# What an HxlR-family regulator asks of a nanobody

A lone lysine sits among acids and greasy side chains at this site, on the surface of an HxlR-family transcriptional regulator from *Micromonospora*. Proteins of this family bind DNA to control genes. Most of the contact surface is helical: valines, leucine and alanine form a hydrophobic strip, glutamates and an aspartate line its edges, and a short loop adds a threonine, an isoleucine and a histidine.

The binder is a nanobody, which reaches the target through three variable loops, CDR1, CDR2 and CDR3. Every structure and every outcome below is computed, not measured in a lab, so whether any of these designs really binds is unknown.

Target sequence: MSPALRLPVTLADRAACTATDILRRVGEKWSVLILAVLDERPYGFNELDRTIHGLSRRILTRTLRTLESDGLISREQTPERVEYALTDLGRSLLPLVIAVGEWAVEHASDIEQARARMRRPAGSPR

Starting nanobody: QVQLQESGGGLVQAGGSLRLSCAASGSISRYYSMGWYRQAPGKEREQVAGITSRGRTKYADSVKGRFTISRDNDTVYLQMNSLKPEDTAVYYCAAALRVWGIIIEALDYWGQGTQVTVSS

Residues are numbered by simple count along each chain, not by an antibody scheme.

In the starting model, CDR3 does most of the work. The binder's W100 packs on the target's G27, V32, V97 and G101, while its neighbors V99 and L97 cover V32, L33, A36 and V37. The binder's I104, A106 and L107 reach T51. From CDR1, Y31 packs on D39, L94, P95 and I98, and Y32 hydrogen-bonds to E40. In CDR2, R54 forms a salt bridge with E102. This design is the first current lead.

## S53K

So here's the deal with the S53K variant: it is predicted to bind the target about as well as the current lead. S53 is in CDR2, where it only grazes the target's E102. The longer, positively charged lysine might be expected to seek out that glutamate, but it finds no lasting contact in the model. Meanwhile, the binder's neighboring R54 loses its packing on E102. The starting design stays the lead.

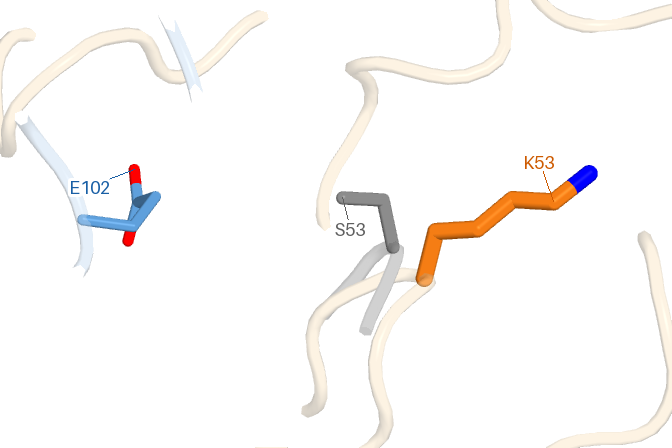
Close-up of S53K near the target's E102, with the old side chain in gray, the new one in orange and the target residue in blue. Each close-up shows one of several predicted models, with close polar atoms joined by dashes; some don't hold up in repeat predictions, and the text doesn't count them.

## Y31N + I104F

Y31N + I104F in the binder: likely a poorer binder than the current lead, by prediction. Y31, in CDR1, lies across D39, L94, P95 and I98 of the target, and I104, in CDR3, packs on L33 and T51. The model can't place either replacement reliably. Asparagine is smaller and more polar than tyrosine, so it probably covers the greasy part of the patch less well. The two mutations came together, though, and the loss can't be assigned to either. The lead is unchanged.

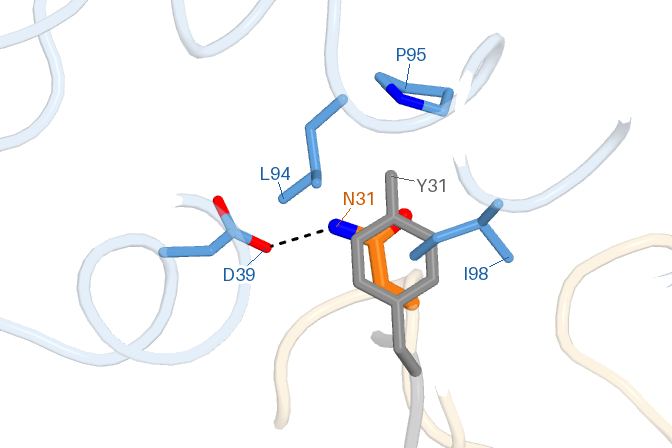
Close-up of Y31N with the target's D39, L94, P95 and I98.

## R30W

Flag on R30W: possible affinity loss, according to the prediction. R30 is in CDR1 and makes light contact with the target's D39, R91 and P95. Tryptophan's position in the model is too uncertain to read. One plausible reason for the drop is charge: arginine is positive and suits the nearby aspartate, while tryptophan is neutral and bulky. The lead keeps R30.

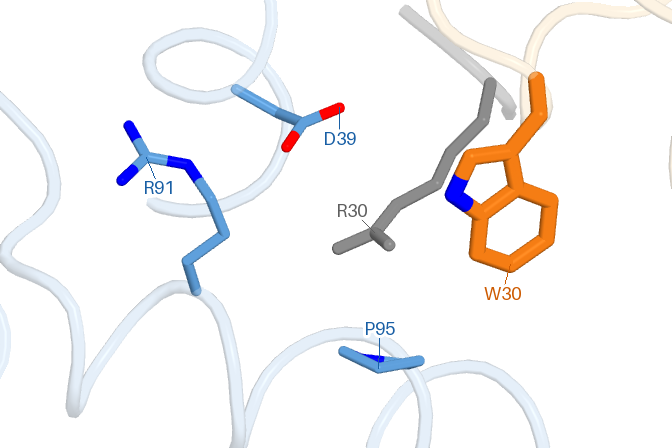
Close-up of R30W, laid onto the earlier design's pose, with the target's D39, R91 and P95.

## G101E

After G101E, the predicted affinity for the target is about the same. G101 is in CDR3, right beside W100, and has only a slight touch on the target's V105. Glutamate's longer side chain does pack on V105, so the mutation adds contact without a predicted benefit. Perhaps a charged residue gains little from lying against a valine. The lead still carries glycine here.

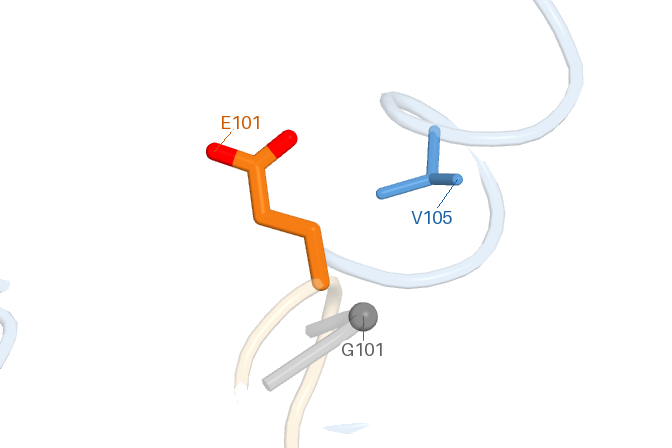
Close-up of G101E with the target's V105.

## G101I + A106Q

Checked G101I + A106Q in silico; the pair looks like a binder downgrade. G101 starts with that faint contact to the target's V105, and A106, farther along CDR3, packs on T51. Neither isoleucine nor glutamine gets a trustworthy position in the model. Both are much larger than the residues they replace, so crowding is a reasonable guess, but nothing here separates one mutation from the other. The lead stays put.

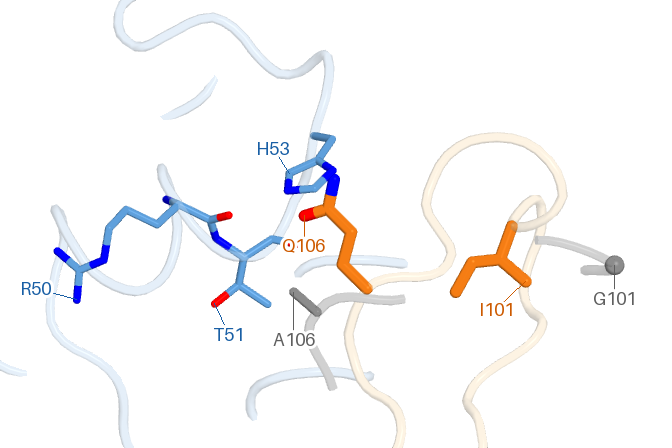
Close-up of G101I + A106Q, laid onto the earlier design's pose, with the target's R50, T51 and H53.

## R30M + A106L

So here's the deal with the R30M + A106L variant: it is predicted to bind the target worse. In the lead, R30 lies lightly against D39, R91 and P95 of the target, and A106 packs on T51. The new contacts can't be read with any confidence. Methionine gives up the positive charge near D39, and leucine adds bulk near T51. Either could contribute, and the pair doesn't say which. Both original residues remain in the lead.

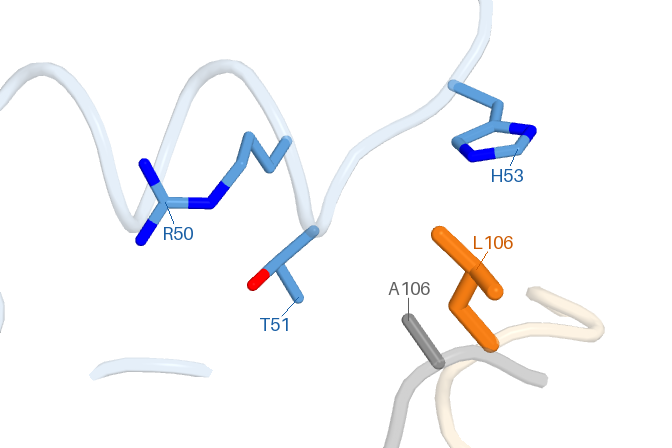
Close-up of A106L from this variant, with the target's R50, T51 and H53.

## Y109P

Y109P in the binder: likely a poorer binder than the current lead, the prediction says. Y109 sits near the end of CDR3 and hydrogen-bonds to the target's E40. Proline has no polar side-chain group to replace that bond, and its rigid ring may also disturb the loop's shape. The model gives no dependable view of the new residue, so this remains an inference. Y109 stays.

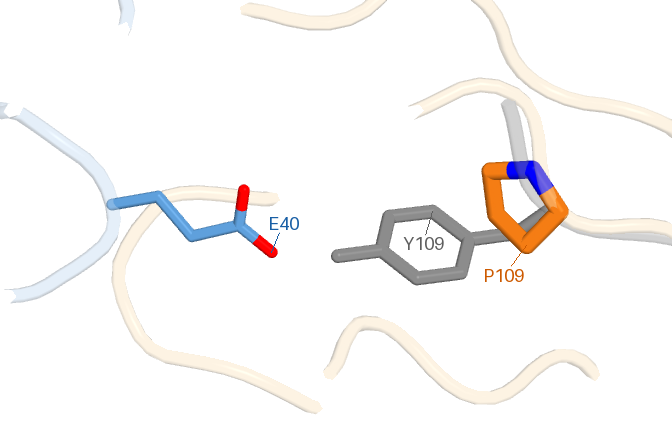
Close-up of Y109P, laid onto the earlier design's pose, with the target's E40.

## Y32L + I104F

Flag on Y32L + I104F: possible affinity loss, again as a prediction. Y32, in CDR1, hydrogen-bonds to the target's E40, and I104 packs on L33 and T51. Leucine can't form a side-chain hydrogen bond, and phenylalanine is bulkier than isoleucine. The placement of both is unclear, and so is each one's share of the loss. I104F has now appeared in two weaker pairs, which is suggestive but doesn't isolate it. The lead is unchanged.

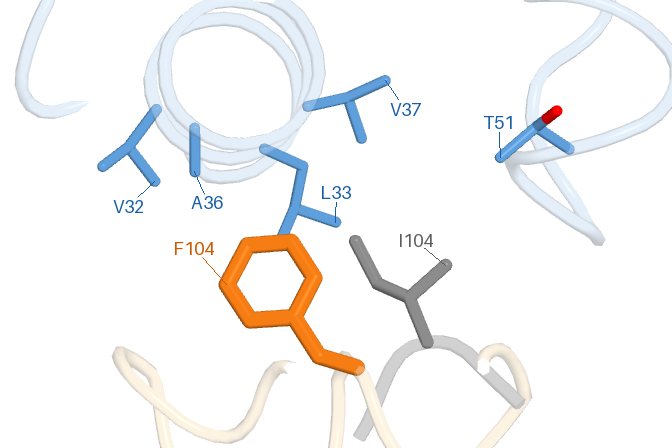
Close-up of I104F from this variant, laid onto the earlier design's pose, with the target's V32, L33, A36, V37 and T51.

## R30K + V99I

After R30K + V99I, the predicted affinity for the target is about the same. Lysine keeps the positive charge at position 30 but loses the light contact with D39, R91 and P95. In CDR3, V99 packs on the target's V32 and L33, and isoleucine extends that reach to A36 and I98. Both swaps are conservative in character, which may be why the pair is tolerated. The extra packing brings no predicted gain, and the lead holds.

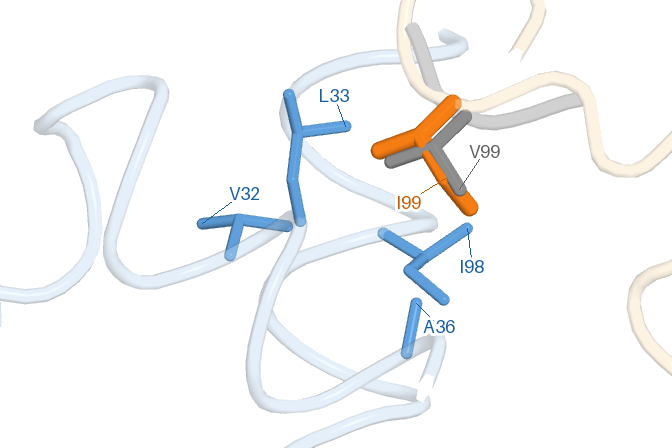
Close-up of V99I from this variant, with the target's V32, L33, A36 and I98.

## Y31L

Checked Y31L in silico; it looks like a wash. Tyrosine packs on the target's D39, L94, P95 and I98. Leucine keeps most of that, trading P95 for A36, and the binder's V99 gains contact with I98. A greasy side chain seems to be enough for this patch, even without an aromatic ring. With no predicted advantage, the mutation isn't carried forward.

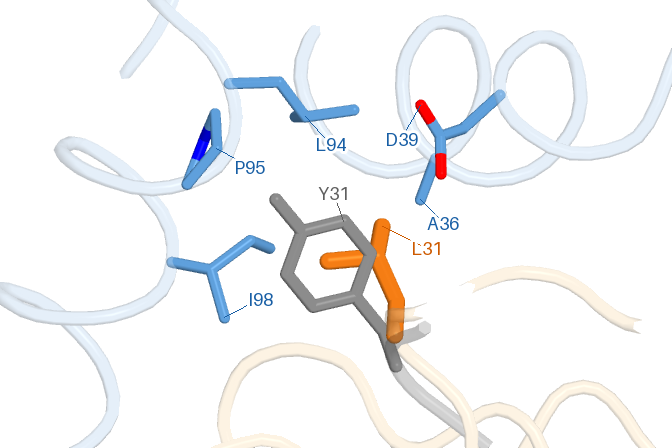
Close-up of Y31L with the target's A36, D39, L94, P95 and I98.

## W100T

So here's the deal with the W100T variant: it is predicted to bind the target worse. In the lead, W100 packs on G27, V32, V97 and G101 of the target, and its side chain hydrogen-bonds to the backbone of V97. Threonine is far smaller and has no aromatic ring, so it likely can't cover the same surface. Its own position in the model is uncertain. The tryptophan stays.

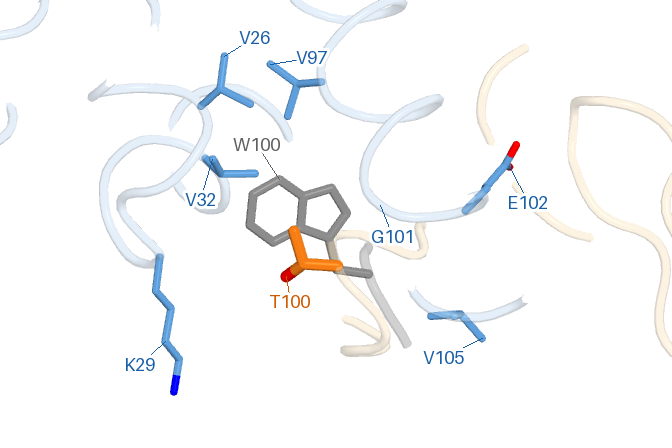
Close-up of W100T with the target's V26, K29, V32, V97, G101, E102 and V105.

## I104V + D108S

I104V + D108S in the binder: likely a better binder than the current lead, by prediction. Both positions are in CDR3. I104 packs on the target's L33 and T51, while the slightly smaller valine keeps only T51. At position 108, neither aspartate nor serine has a steady contact with the target. Elsewhere, the binder's Y31 lets go of P95 and its Y109 loses the hydrogen bond to E40. The contacts therefore don't explain the gain, and credit can't be divided between the two. This variant becomes the current lead.

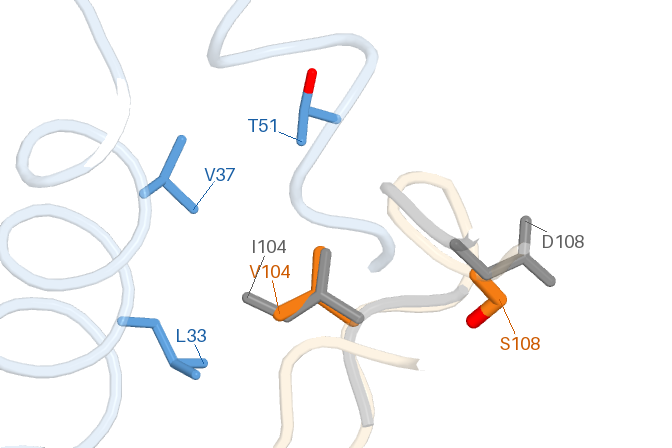
Close-up of I104V + D108S with the target's L33, V37 and T51.

## V99D + I102Y

Flag on V99D + I102Y: possible affinity loss, and the predicted drop is large. In the new lead, V99 packs on the target's V32 and L33, and I102 packs on K29 and L33. The model offers no reliable contacts for either replacement. Aspartate would bring a negative charge to a hydrophobic patch, a likely problem, though I102Y changed at the same time and may share the blame. The lead from I104V + D108S stands.

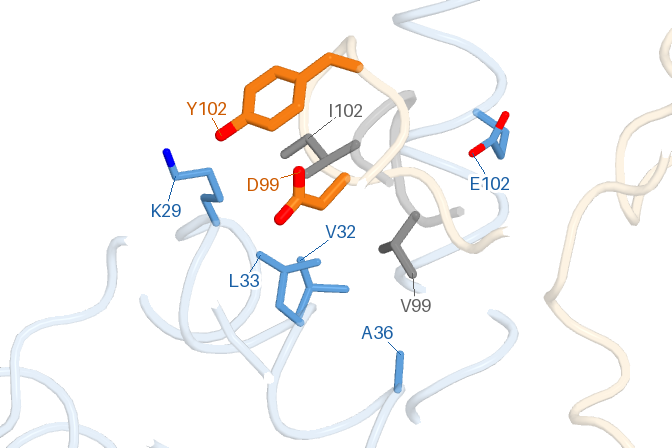
Close-up of V99D + I102Y, laid onto the earlier design's pose, with the target's K29, V32, L33, A36 and E102.

## V99F

After V99F, the predicted affinity for the target is much lower. This time position 99 changes alone. Phenylalanine is hydrophobic like valine, so polarity isn't the issue. Size is the likelier one: the ring may be too large for the space against V32 and L33, although its modelled position is too uncertain to show a clash. Valine remains in the lead.

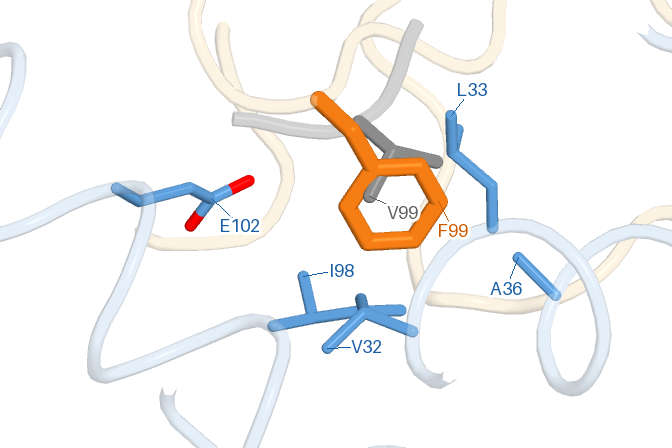
Close-up of V99F with the target's V32, L33, A36, I98 and E102.

## S33T + L97F

Checked S33T + L97F in silico; the pair looks like a binder upgrade. S33, in CDR1, has no steady contact with the target, and neither does its threonine replacement. In CDR3, L97 packs on A36 and V37, and the larger phenylalanine also reaches E40. CDR1 shifts its contacts too: S29 now hydrogen-bonds to E40 as Y32 gives up its own bond there, and Y31 gains A36 and a hydrogen bond to D39 while losing L94. The wider aromatic surface may help, but the gain belongs to the pair. This is the new current lead.

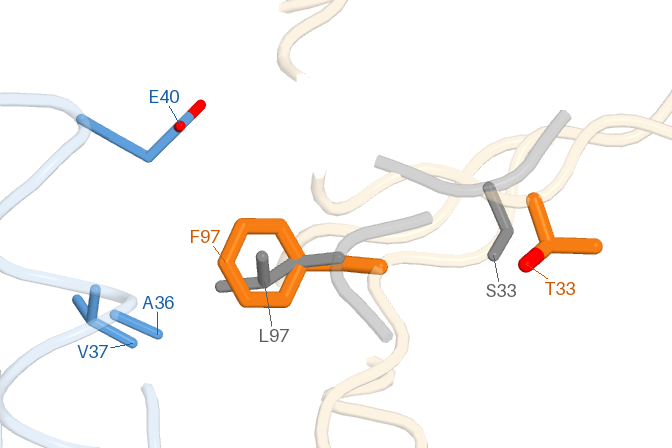
Close-up of S33T + L97F with the target's A36, V37 and E40.

## A106G

So here's the deal with the A106G variant: it is predicted to bind the target better. Alanine packs its small side chain on the target's T51. Glycine has no side chain to pack, but here its backbone hydrogen-bonds to the backbone of T51. Nearby, the binder's V104 gains I52 and its E105 packs on H53, while R56 loses packing on E106 and V99 loses L33. Glycine's small size probably lets the loop sit closer. As a single mutation, A106G earns the credit itself, and it joins the current lead.

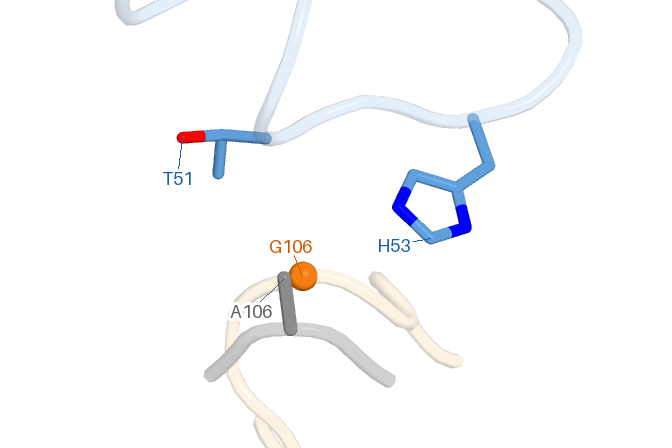
Close-up of A106G with the target's T51 and H53.

## R56Y + E105F

R56Y + E105F in the binder: likely a poorer binder than the current lead, according to the prediction. In that lead, the CDR2 residue R56 forms a salt bridge with the target's E106, and E105 in CDR3 hydrogen-bonds to H53 and packs on it. Tyrosine finds no steady partner, and phenylalanine only brushes T51. V99 recovers its packing on L33, but that doesn't make up the difference. Losing two polar interactions is the likely reason, with each one's share unknown. The lead keeps R56 and E105.

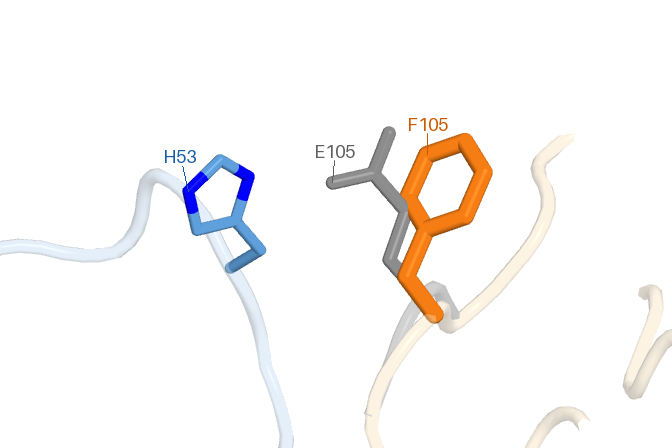
Close-up of E105F from this variant, with the target's H53.

## The overall best

The best design is the A106G variant, which also carries I104V, D108S, S33T and L97F. It is predicted to bind far better than the starting nanobody, and its modelled interface is moderately confident.

Final nanobody: QVQLQESGGGLVQAGGSLRLSCAASGSISRYYTMGWYRQAPGKEREQVAGITSRGRTKYADSVKGRFTISRDNDTVYLQMNSLKPEDTAVYYCAAAFRVWGIIVEGLSYWGQGTQVTVSS

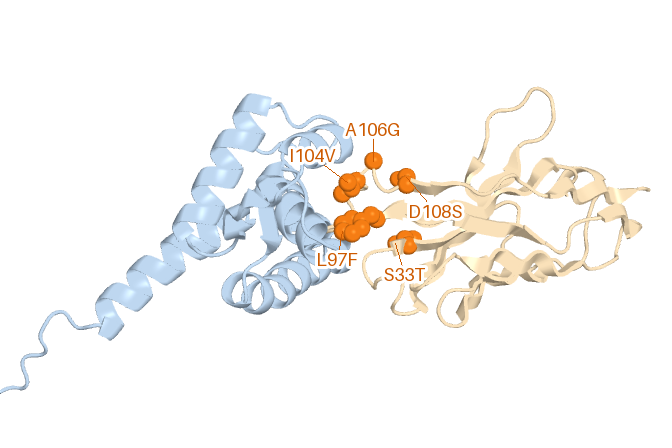
The whole final complex, with the target in pale blue, the binder in pale orange and the side chains that differ from the start shown as orange spheres.

## What this target wants from a binder

The predictions favor a hydrophobic CDR3 core with closely fitted sizes. Position 100 wants the broad aromatic surface of tryptophan against G27, V32, V97 and G101; threonine, the one alternative tried, is worse. Position 99 wants a compact aliphatic residue facing V32. Valine works and isoleucine is tolerated alongside R30K, but phenylalanine is far worse, as is aspartate when paired with I102Y. At position 97, phenylalanine looks favorable over A36, V37 and E40, though its gain came with S33T.

Near T51, small is better. Glycine at 106 is the clearest single improvement, and the larger glutamine and leucine both appear in weaker pairs. Valine at 104 belongs to a better pair, and phenylalanine there to two worse ones, so bulk is best avoided, with some doubt.

Around the edges, charge should complement the target. A positive residue at 30 suits D39: lysine is tolerated in a pair, while tryptophan is worse and methionine belongs to a worse pair. R56 facing E106 and E105 facing H53 are worth keeping, since losing both together costs predicted affinity. Position 31 accepts tyrosine or leucine, while asparagine appears only in a weaker pair.

Finally, more contact isn't automatically better. G101E gains packing with no predicted benefit, and I104V + D108S loses contacts yet comes out ahead. For this target, the predictions reward fit over sheer size.